How does a small helical protein grip a surface where oily side chains and exposed backbone lie among charged groups? It has to cover the oily parts without leaving buried polar groups short of partners. The target here is a CoA-binding protein from Actinomycetota, possibly a single domain of it, and the binder is a 63-residue minibinder. Every structure and every verdict on binding below is computed, not measured.

Target: MLKERAAVIAVVGATDHLEKYGAIIYRDLKGRGHRVLAVNPNTETVDDDPAYPSLRDLPEKPDIVDFVVPADIGLGVAKTAVASGLNNIWLQPGAESRELISFLEQSGLDYDYDSCIMVQARHARASR

Starting binder: SYFEELKEALKNDPELFKAFQAEFMRRFLAGDENLEELFGLSEEELEEMYSFVMRQGFEYDNQ

The two are predicted to dock like this:
Amino acid sequence: MLKERAAVIAVVGATDHLEKYGAIIYRDLKGRGHRVLAVNPNTETVDDDPAYPSLRDLPEKPDIVDFVVPADIGLGVAKTAVASGLNNIWLQPGAESRELISFLEQSGLDYDYDSCIMVQARHARASR
Amino acid sequence: SYFEELKEALKNDPELFKAFQAEFMRRFLAGDENLEELFGLSEEELEEMYSFVMRQGFEYDNQ
Repeated sequence: MLKERAAVIAVVGATDHLEKYGAIIYRDLKGRGHRVLAVNPNTETVDDDPAYPSLRDLPEKPDIVDFVVPADIGLGVAKTAVASGLNNIWLQPGAESRELISFLEQSGLDYDYDSCIMVQARHARASR
Repeated sequence: SYFEELKEALKNDPELFKAFQAEFMRRFLAGDENLEELFGLSEEELEEMYSFVMRQGFEYDNQ
């Protein structure tokens, strides 16, 4: 009975374009009871929730940052995540690239690109 | 294998892919307990199919 086990999840690429993955994933996580934070610089709301233009603008620190954007956009967001002291980066399949993964590895962040949160029960990789 | 044949069919038929994408994503994210039986895929293959569907959909969305 640990209600505080609901993760705070920032969804980068959350949108109201219902056919897109950012809409599907955002709504699914929200429906499971997670605190979801929409990151999208191109809209003011997602699913009637506030949308924030950047990870810097979030009203609280997320436990997980879920990337649902193309990798060239994701690289800039990942740099912001490092600068903001965030960790636990999840790249949805197709959101990764060689350059982005190299950046995350060099930064020492915990990351995974099997990004279905409900499937990933694995522990965060310990730093070296 | 059935899994590889399914992926090949989805690559070659955009309308089939869109229909499969919608049904698969809905059920996979819902965590239905019968997913392996419903899709004829192992748990490992279901996770790999999620990756395939996501990657394929990004390519269409970036047109």

The starting binder cannot be placed on the target with confidence. It is the first template, meaning the best design so far, from which each mutant is made and against which it is judged.

Does p.Leu29His bring about stronger predicted binding than the template's? No, predicted binding weakens. A polar ring replaces an oily side chain in binder helix 2, but neither version docks reliably, so contacts cannot say why.

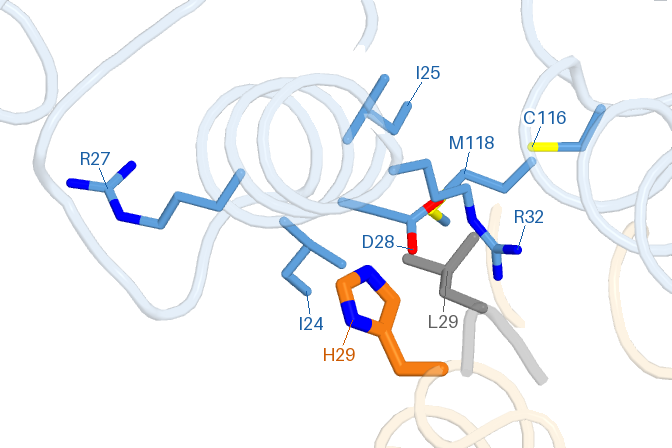
Binder p.Leu29His near target Ile24, Ile25 and Asp28, with the old side chain gray, the new one orange and target residues blue. Throughout, dashed lines are the polar contacts of just the one model drawn; a bond that most other predictions lack is treated as absent in the text.

Is p.Leu29Asn/p.Asp61Pro predicted to enhance affinity, reduce it or leave it alone? It is predicted to reduce it. With a small amide in helix 2 and a rigid proline in the tail, placement stays uncertain, and the template is unchanged.

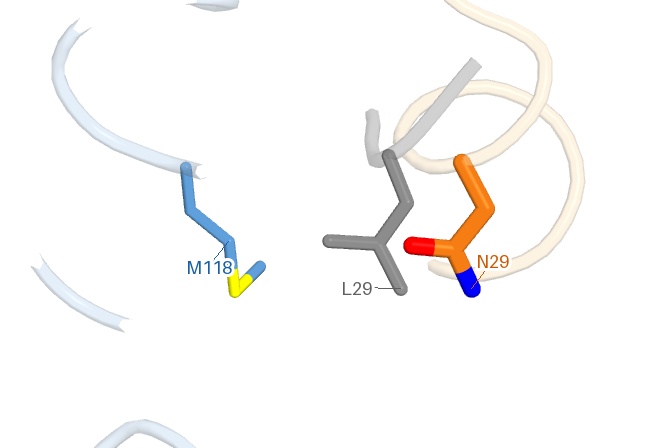
Binder p.Leu29Asn near target Met118, with the old binder overlaid on the new pose.

With p.Phe58Ile, would the modelled binder hold the target more firmly? Yes, more firmly in the model. A credible pose emerges, with the new isoleucine of helix 4 nestled against target Val68, Val69, Gly94 and Ala95. A compact, branched side chain probably suits this nonpolar patch better than a broad ring. This mutant becomes the template.

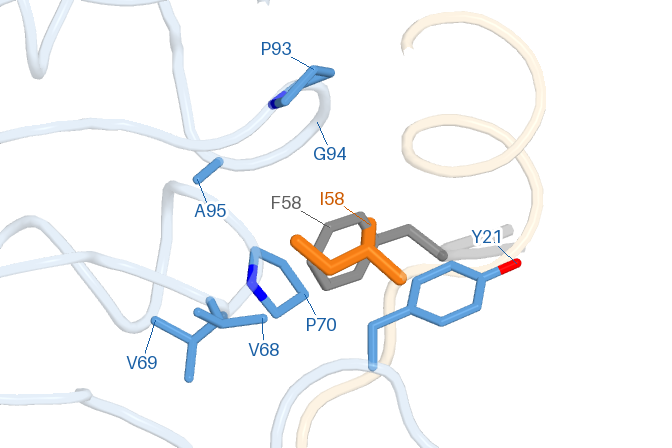
Binder p.Phe58Ile with target Val68, Val69, Gly94 and Ala95.

Does p.Gln21Gly/p.Gly57Gln strengthen predicted binding? Yes, stronger binding is predicted. Binder Gln21, in helix 2, lies against target Tyr21 and hydrogen-bonds to it; glycine keeps only a backbone hydrogen bond. Meanwhile Gln57 of helix 4 leans on the tyrosine that Gly57 merely grazes. The pair may hand the tyrosine from one helix to the other, and both mutations are kept.

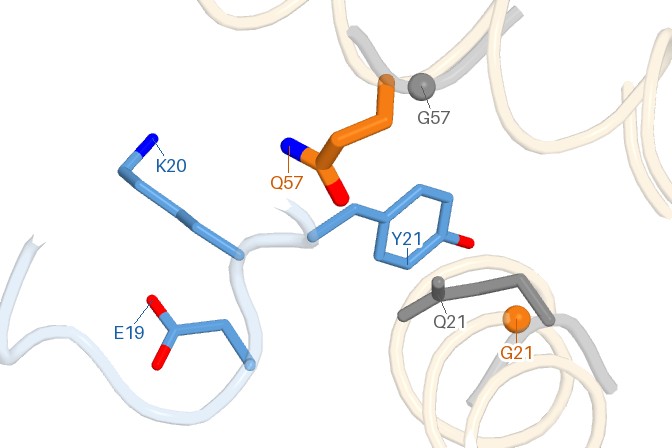
Binder p.Gln21Gly/p.Gly57Gln with target Glu19, Lys20 and Tyr21.

How would you categorise the predicted effect of p.Glu43Arg/p.Tyr50Arg? Strongly affinity-reducing in the model, with no trustworthy pose left. In the template's helix 4, Glu43 forms a salt bridge with target Arg122, while Tyr50 hydrogen-bonds to target Gln92 and covers Pro93 and Met118. Charge reversal, loss of the ring or both could be responsible.

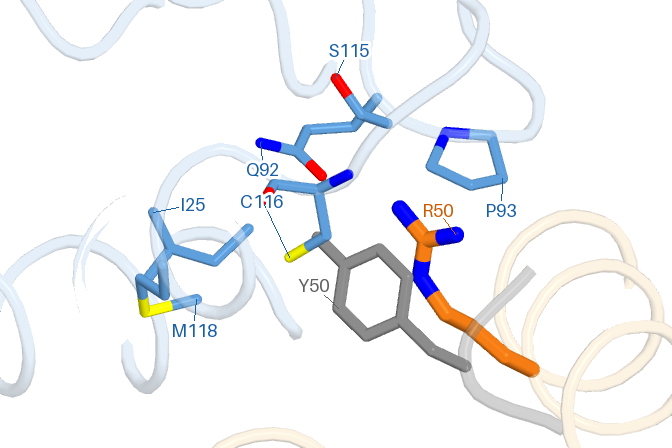
Binder p.Tyr50Arg with target Gln92, Pro93 and Met118.

Would p.Ala22His/p.Phe28Trp/p.Glu43Gln/p.Asn62Met give a firmer predicted hold? No, a looser one is expected. In helix 2, His22 gains closer contact with target Ile24, but Trp28 only brushes target Arg122, on which Phe28 rests. Gln43 gives up the salt bridge to that arginine, and Met62, like the asparagine, meets target Pro70. Blame cannot be apportioned.

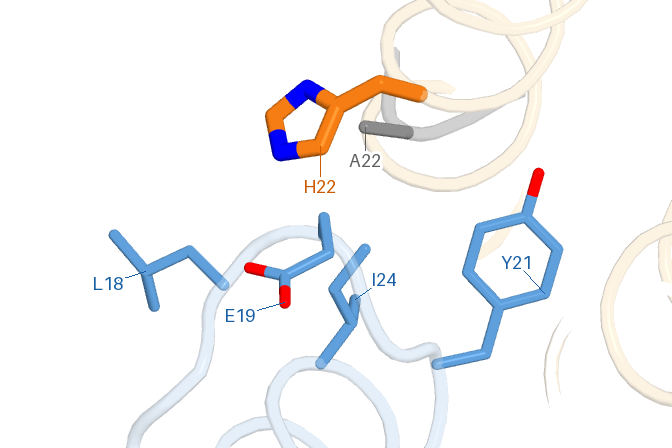
Binder p.Ala22His with target Glu19, Tyr21 and Ile24.

Does p.Gly31Asp/p.Arg55Gln bring stronger computed binding? No, computed binding weakens. Asp31, in a binder loop, gains salt bridges to target Arg122 and Arg125. Gln55 of helix 4 still lies along target Pro93 and Gly94 but loses the arginine's salt bridge to Glu96. That pairing may be worth more than the new ones, or the loop may need its glycine.

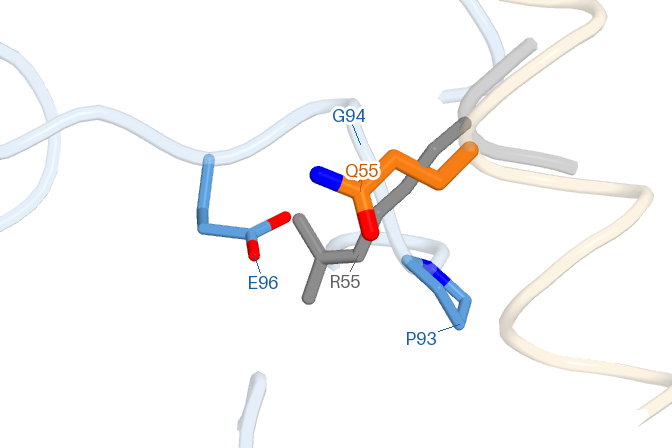
Binder p.Arg55Gln with target Pro93, Gly94 and Glu96.

Is p.Glu43Gln/p.Val53Leu expected to raise, lower or preserve affinity? It is expected to raise it. Both mutations, in helix 4, are carried forward. Gln43 drops the bridge to target Arg122, which is evidently dispensable. Leu53 meets target Tyr21 as valine does, perhaps more snugly with its longer reach. Nearby, binder Gln57 gains a hydrogen bond to the backbone of target Glu19 and contact with Lys20.

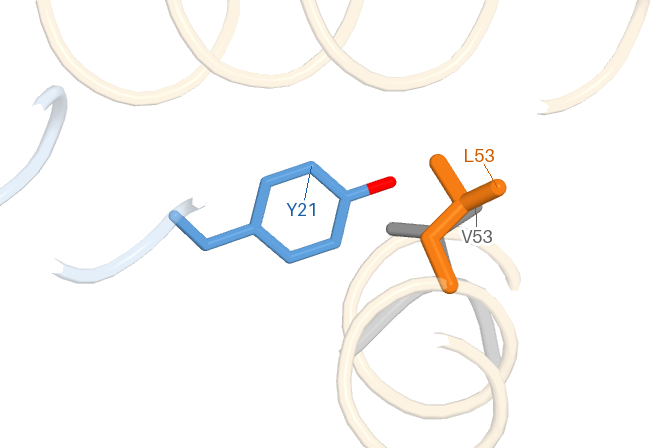
Binder p.Val53Leu beside target Tyr21.

With p.Gly31Met, would the modelled grip tighten? No, it is predicted to loosen. The loop glycine has no lasting partner, whereas methionine reaches target Arg122 and Arg125. Added contact does not explain a loss; since the Asp31 mutant also falls short, glycine's backbone freedom may matter here.

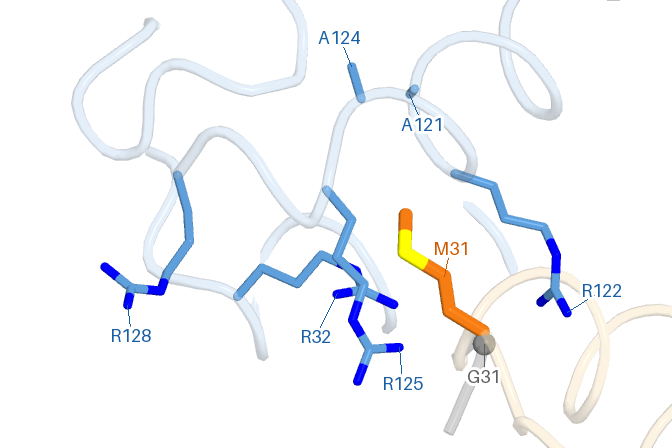
Binder p.Gly31Met with target Arg122 and Arg125.

Does p.Arg26Lys strengthen predicted binding? No, weaker binding is predicted. Both side chains extend from helix 2 to target Ile24, but only arginine hydrogen-bonds to the backbone of target Leu18. Lysine keeps the charge, yet probably lacks the reach and geometry for that bond.

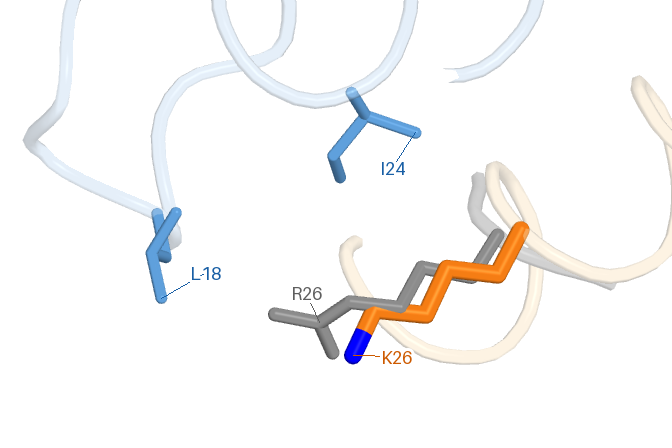
Binder p.Arg26Lys with target Leu18 and Ile24.

In which affinity category does the prediction place p.Leu29Glu/p.Met54Ser? The prediction is affinity-reducing, by a wide margin, and docking becomes unreliable. In the template, Leu29 lies against target Ile24, Ile25 and Asp28, and Met54 of helix 4 spans target Tyr21, Gln92 and Pro93. Glutamate would put an acid beside oily residues and another acid, while serine would likely leave a gap.

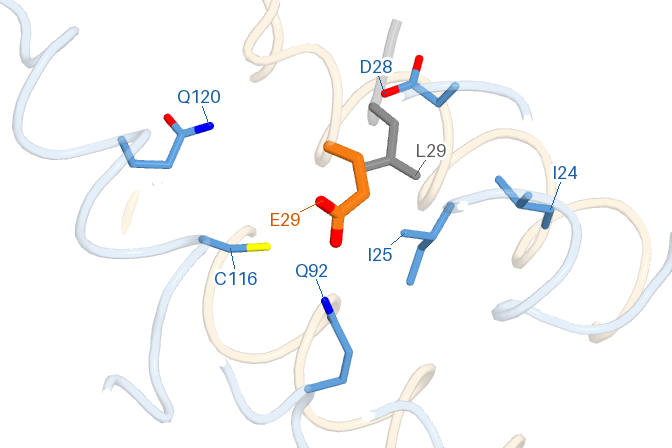
Binder p.Leu29Glu with target Ile24, Ile25 and Asp28.

Would p.Leu29Val/p.Glu47Asp be expected to hold on more firmly? No, less firmly in the model. Val29 keeps contact with target Asp28 and gains Met118, but lets go of Ile24 and Ile25. Asp47 in helix 4 just skims target Val119, where glutamate has no regular partner. Leucine's reach plausibly matters, though the mutations are not separated.

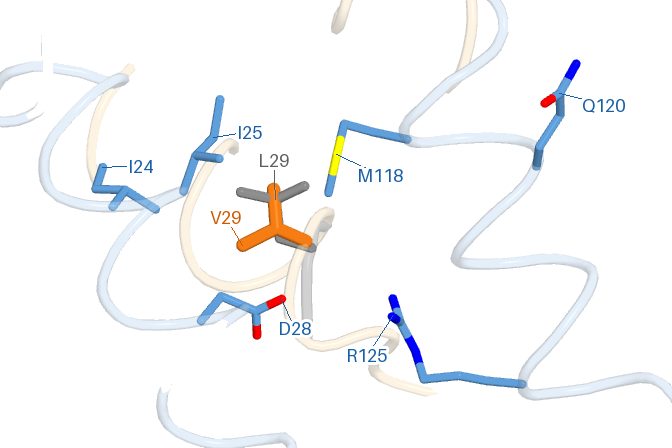
Binder p.Leu29Val with target Ile24, Ile25, Asp28 and Met118.

Does p.Asp61Met bring about stronger predicted binding? No; predicted binding roughly matches the template's, and the template stays. The tail's salt bridge to target Lys20 disappears, and methionine finds no stable partner. That bridge may be worth little, or a new hydrogen bond from binder Ser51 to target Ser115 may compensate.

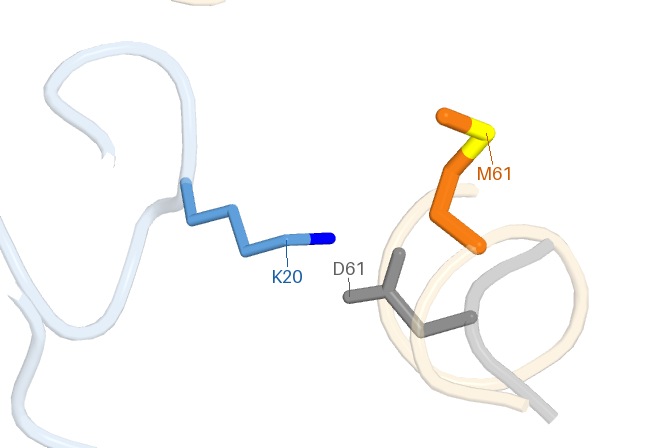
Binder p.Asp61Met near target Lys20.

Is p.Ala30Tyr/p.Gly31Ala/p.Ser51Trp/p.Ile58Leu predicted to enhance, reduce or preserve affinity? A large reduction is predicted. Tyr30, ending helix 2, loses alanine's backbone hydrogen bond to target Arg32, and Ala31 only grazes target Arg122 and Arg125. Trp51 adds bulk beside target Pro93 and reaches Asp114, while Leu58 trades target Pro70 for Val68 and Val69. Crowding is possible, but no single cause stands out.

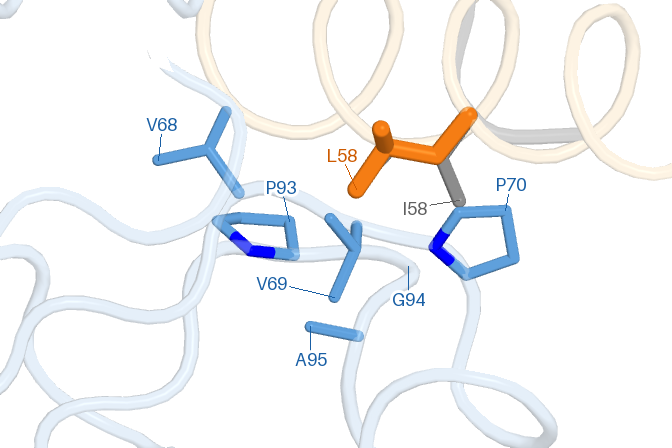
Binder p.Ile58Leu with target Val68, Val69, Pro70, Gly94 and Ala95.

With p.Ala30Lys/p.Glu47Gln, would the computed hold be firmer? No, the computed hold is weaker. Lys30 retains the backbone bond to target Arg32, and Gln47 makes glancing contact with target Val119. The contacts offer little explanation, although lysine near arginine could be repulsive.

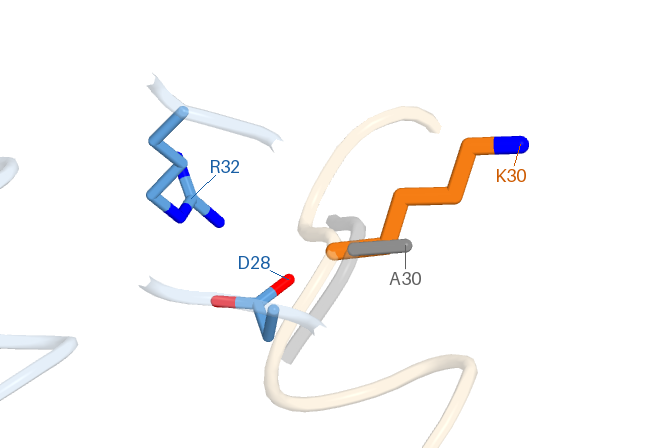
Binder p.Ala30Lys with target Asp28 and Arg32.

Does p.Ala22Val/p.Phe28Tyr/p.Asp32Ser/p.Asp61Met strengthen predicted binding? Yes, stronger binding is predicted, and all are kept. Val22 settles against target Glu19, which alanine only brushes. Tyr28 lightly meets target Val119, while loop residue Ser32, like the aspartate, stays clear. Met61 gives up target Lys20, which now hydrogen-bonds to binder Asn62. Binder Glu59 gains target Gly94, and binder Arg26 loses its contacts. Since p.Asp61Met alone is neutral, the gain presumably needs one or more of the others.

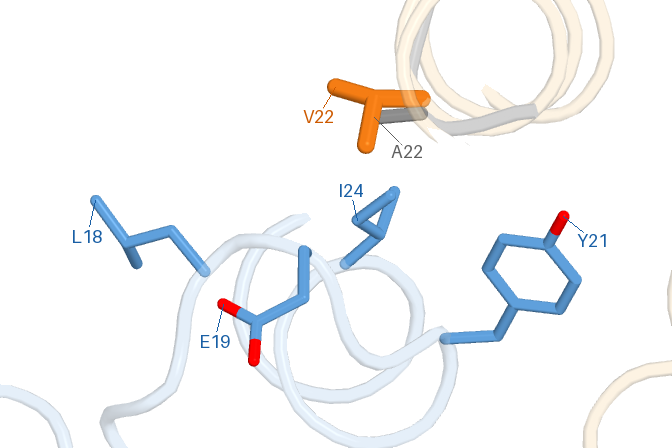
Binder p.Ala22Val with target Glu19, Tyr21 and Ile24.

This last mutant is the best overall, with a confidently modelled interface and far better predicted binding than the start.

Final binder: SYFEELKEALKNDPELFKAFGVEFMRRYLAGSENLEELFGLSQEELEEMYSFLMRQQIEYMNQ

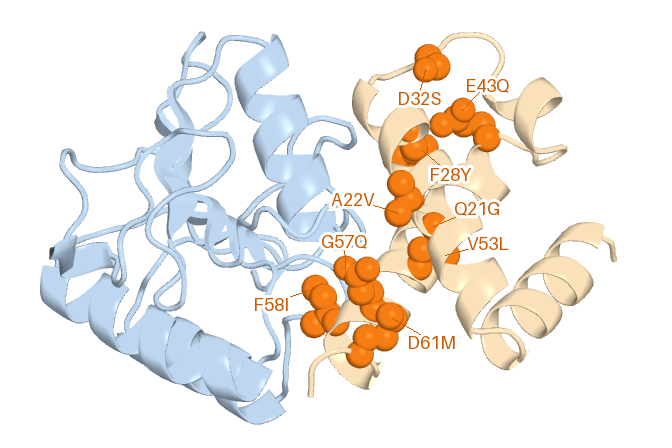
The final complex, with the target pale blue, the binder pale orange and side chains that differ from the start as orange spheres.

What, then, does this target want? The predictions favor well-fitted nonpolar side chains on helices 2 and 4. Binder position 58 has the clearest evidence, with isoleucine preferred to phenylalanine against target Val68, Pro70, Gly94 and Ala95. Leucine at 29 covers target Ile24 and Ile25, and binder Met25, Leu53, Met54 and Gln57 surround target Tyr21. The modelled polar anchors are binder Tyr50 to target Gln92, Arg55 to target Glu96 and the Pro93 backbone, and Gln57 to the target backbone at Glu19 and Tyr21.

The predictions also favor keeping glycine at binder position 31 and avoiding polar or shorter residues at 29. Charge at 50, a small polar residue at 54, and bulk at 30 or 51 are suspect, though each is seen only alongside other mutations. Salt bridges from binder positions 43 and 61 appear expendable, and reaching for target Arg122 and Arg125 brings no predicted reward.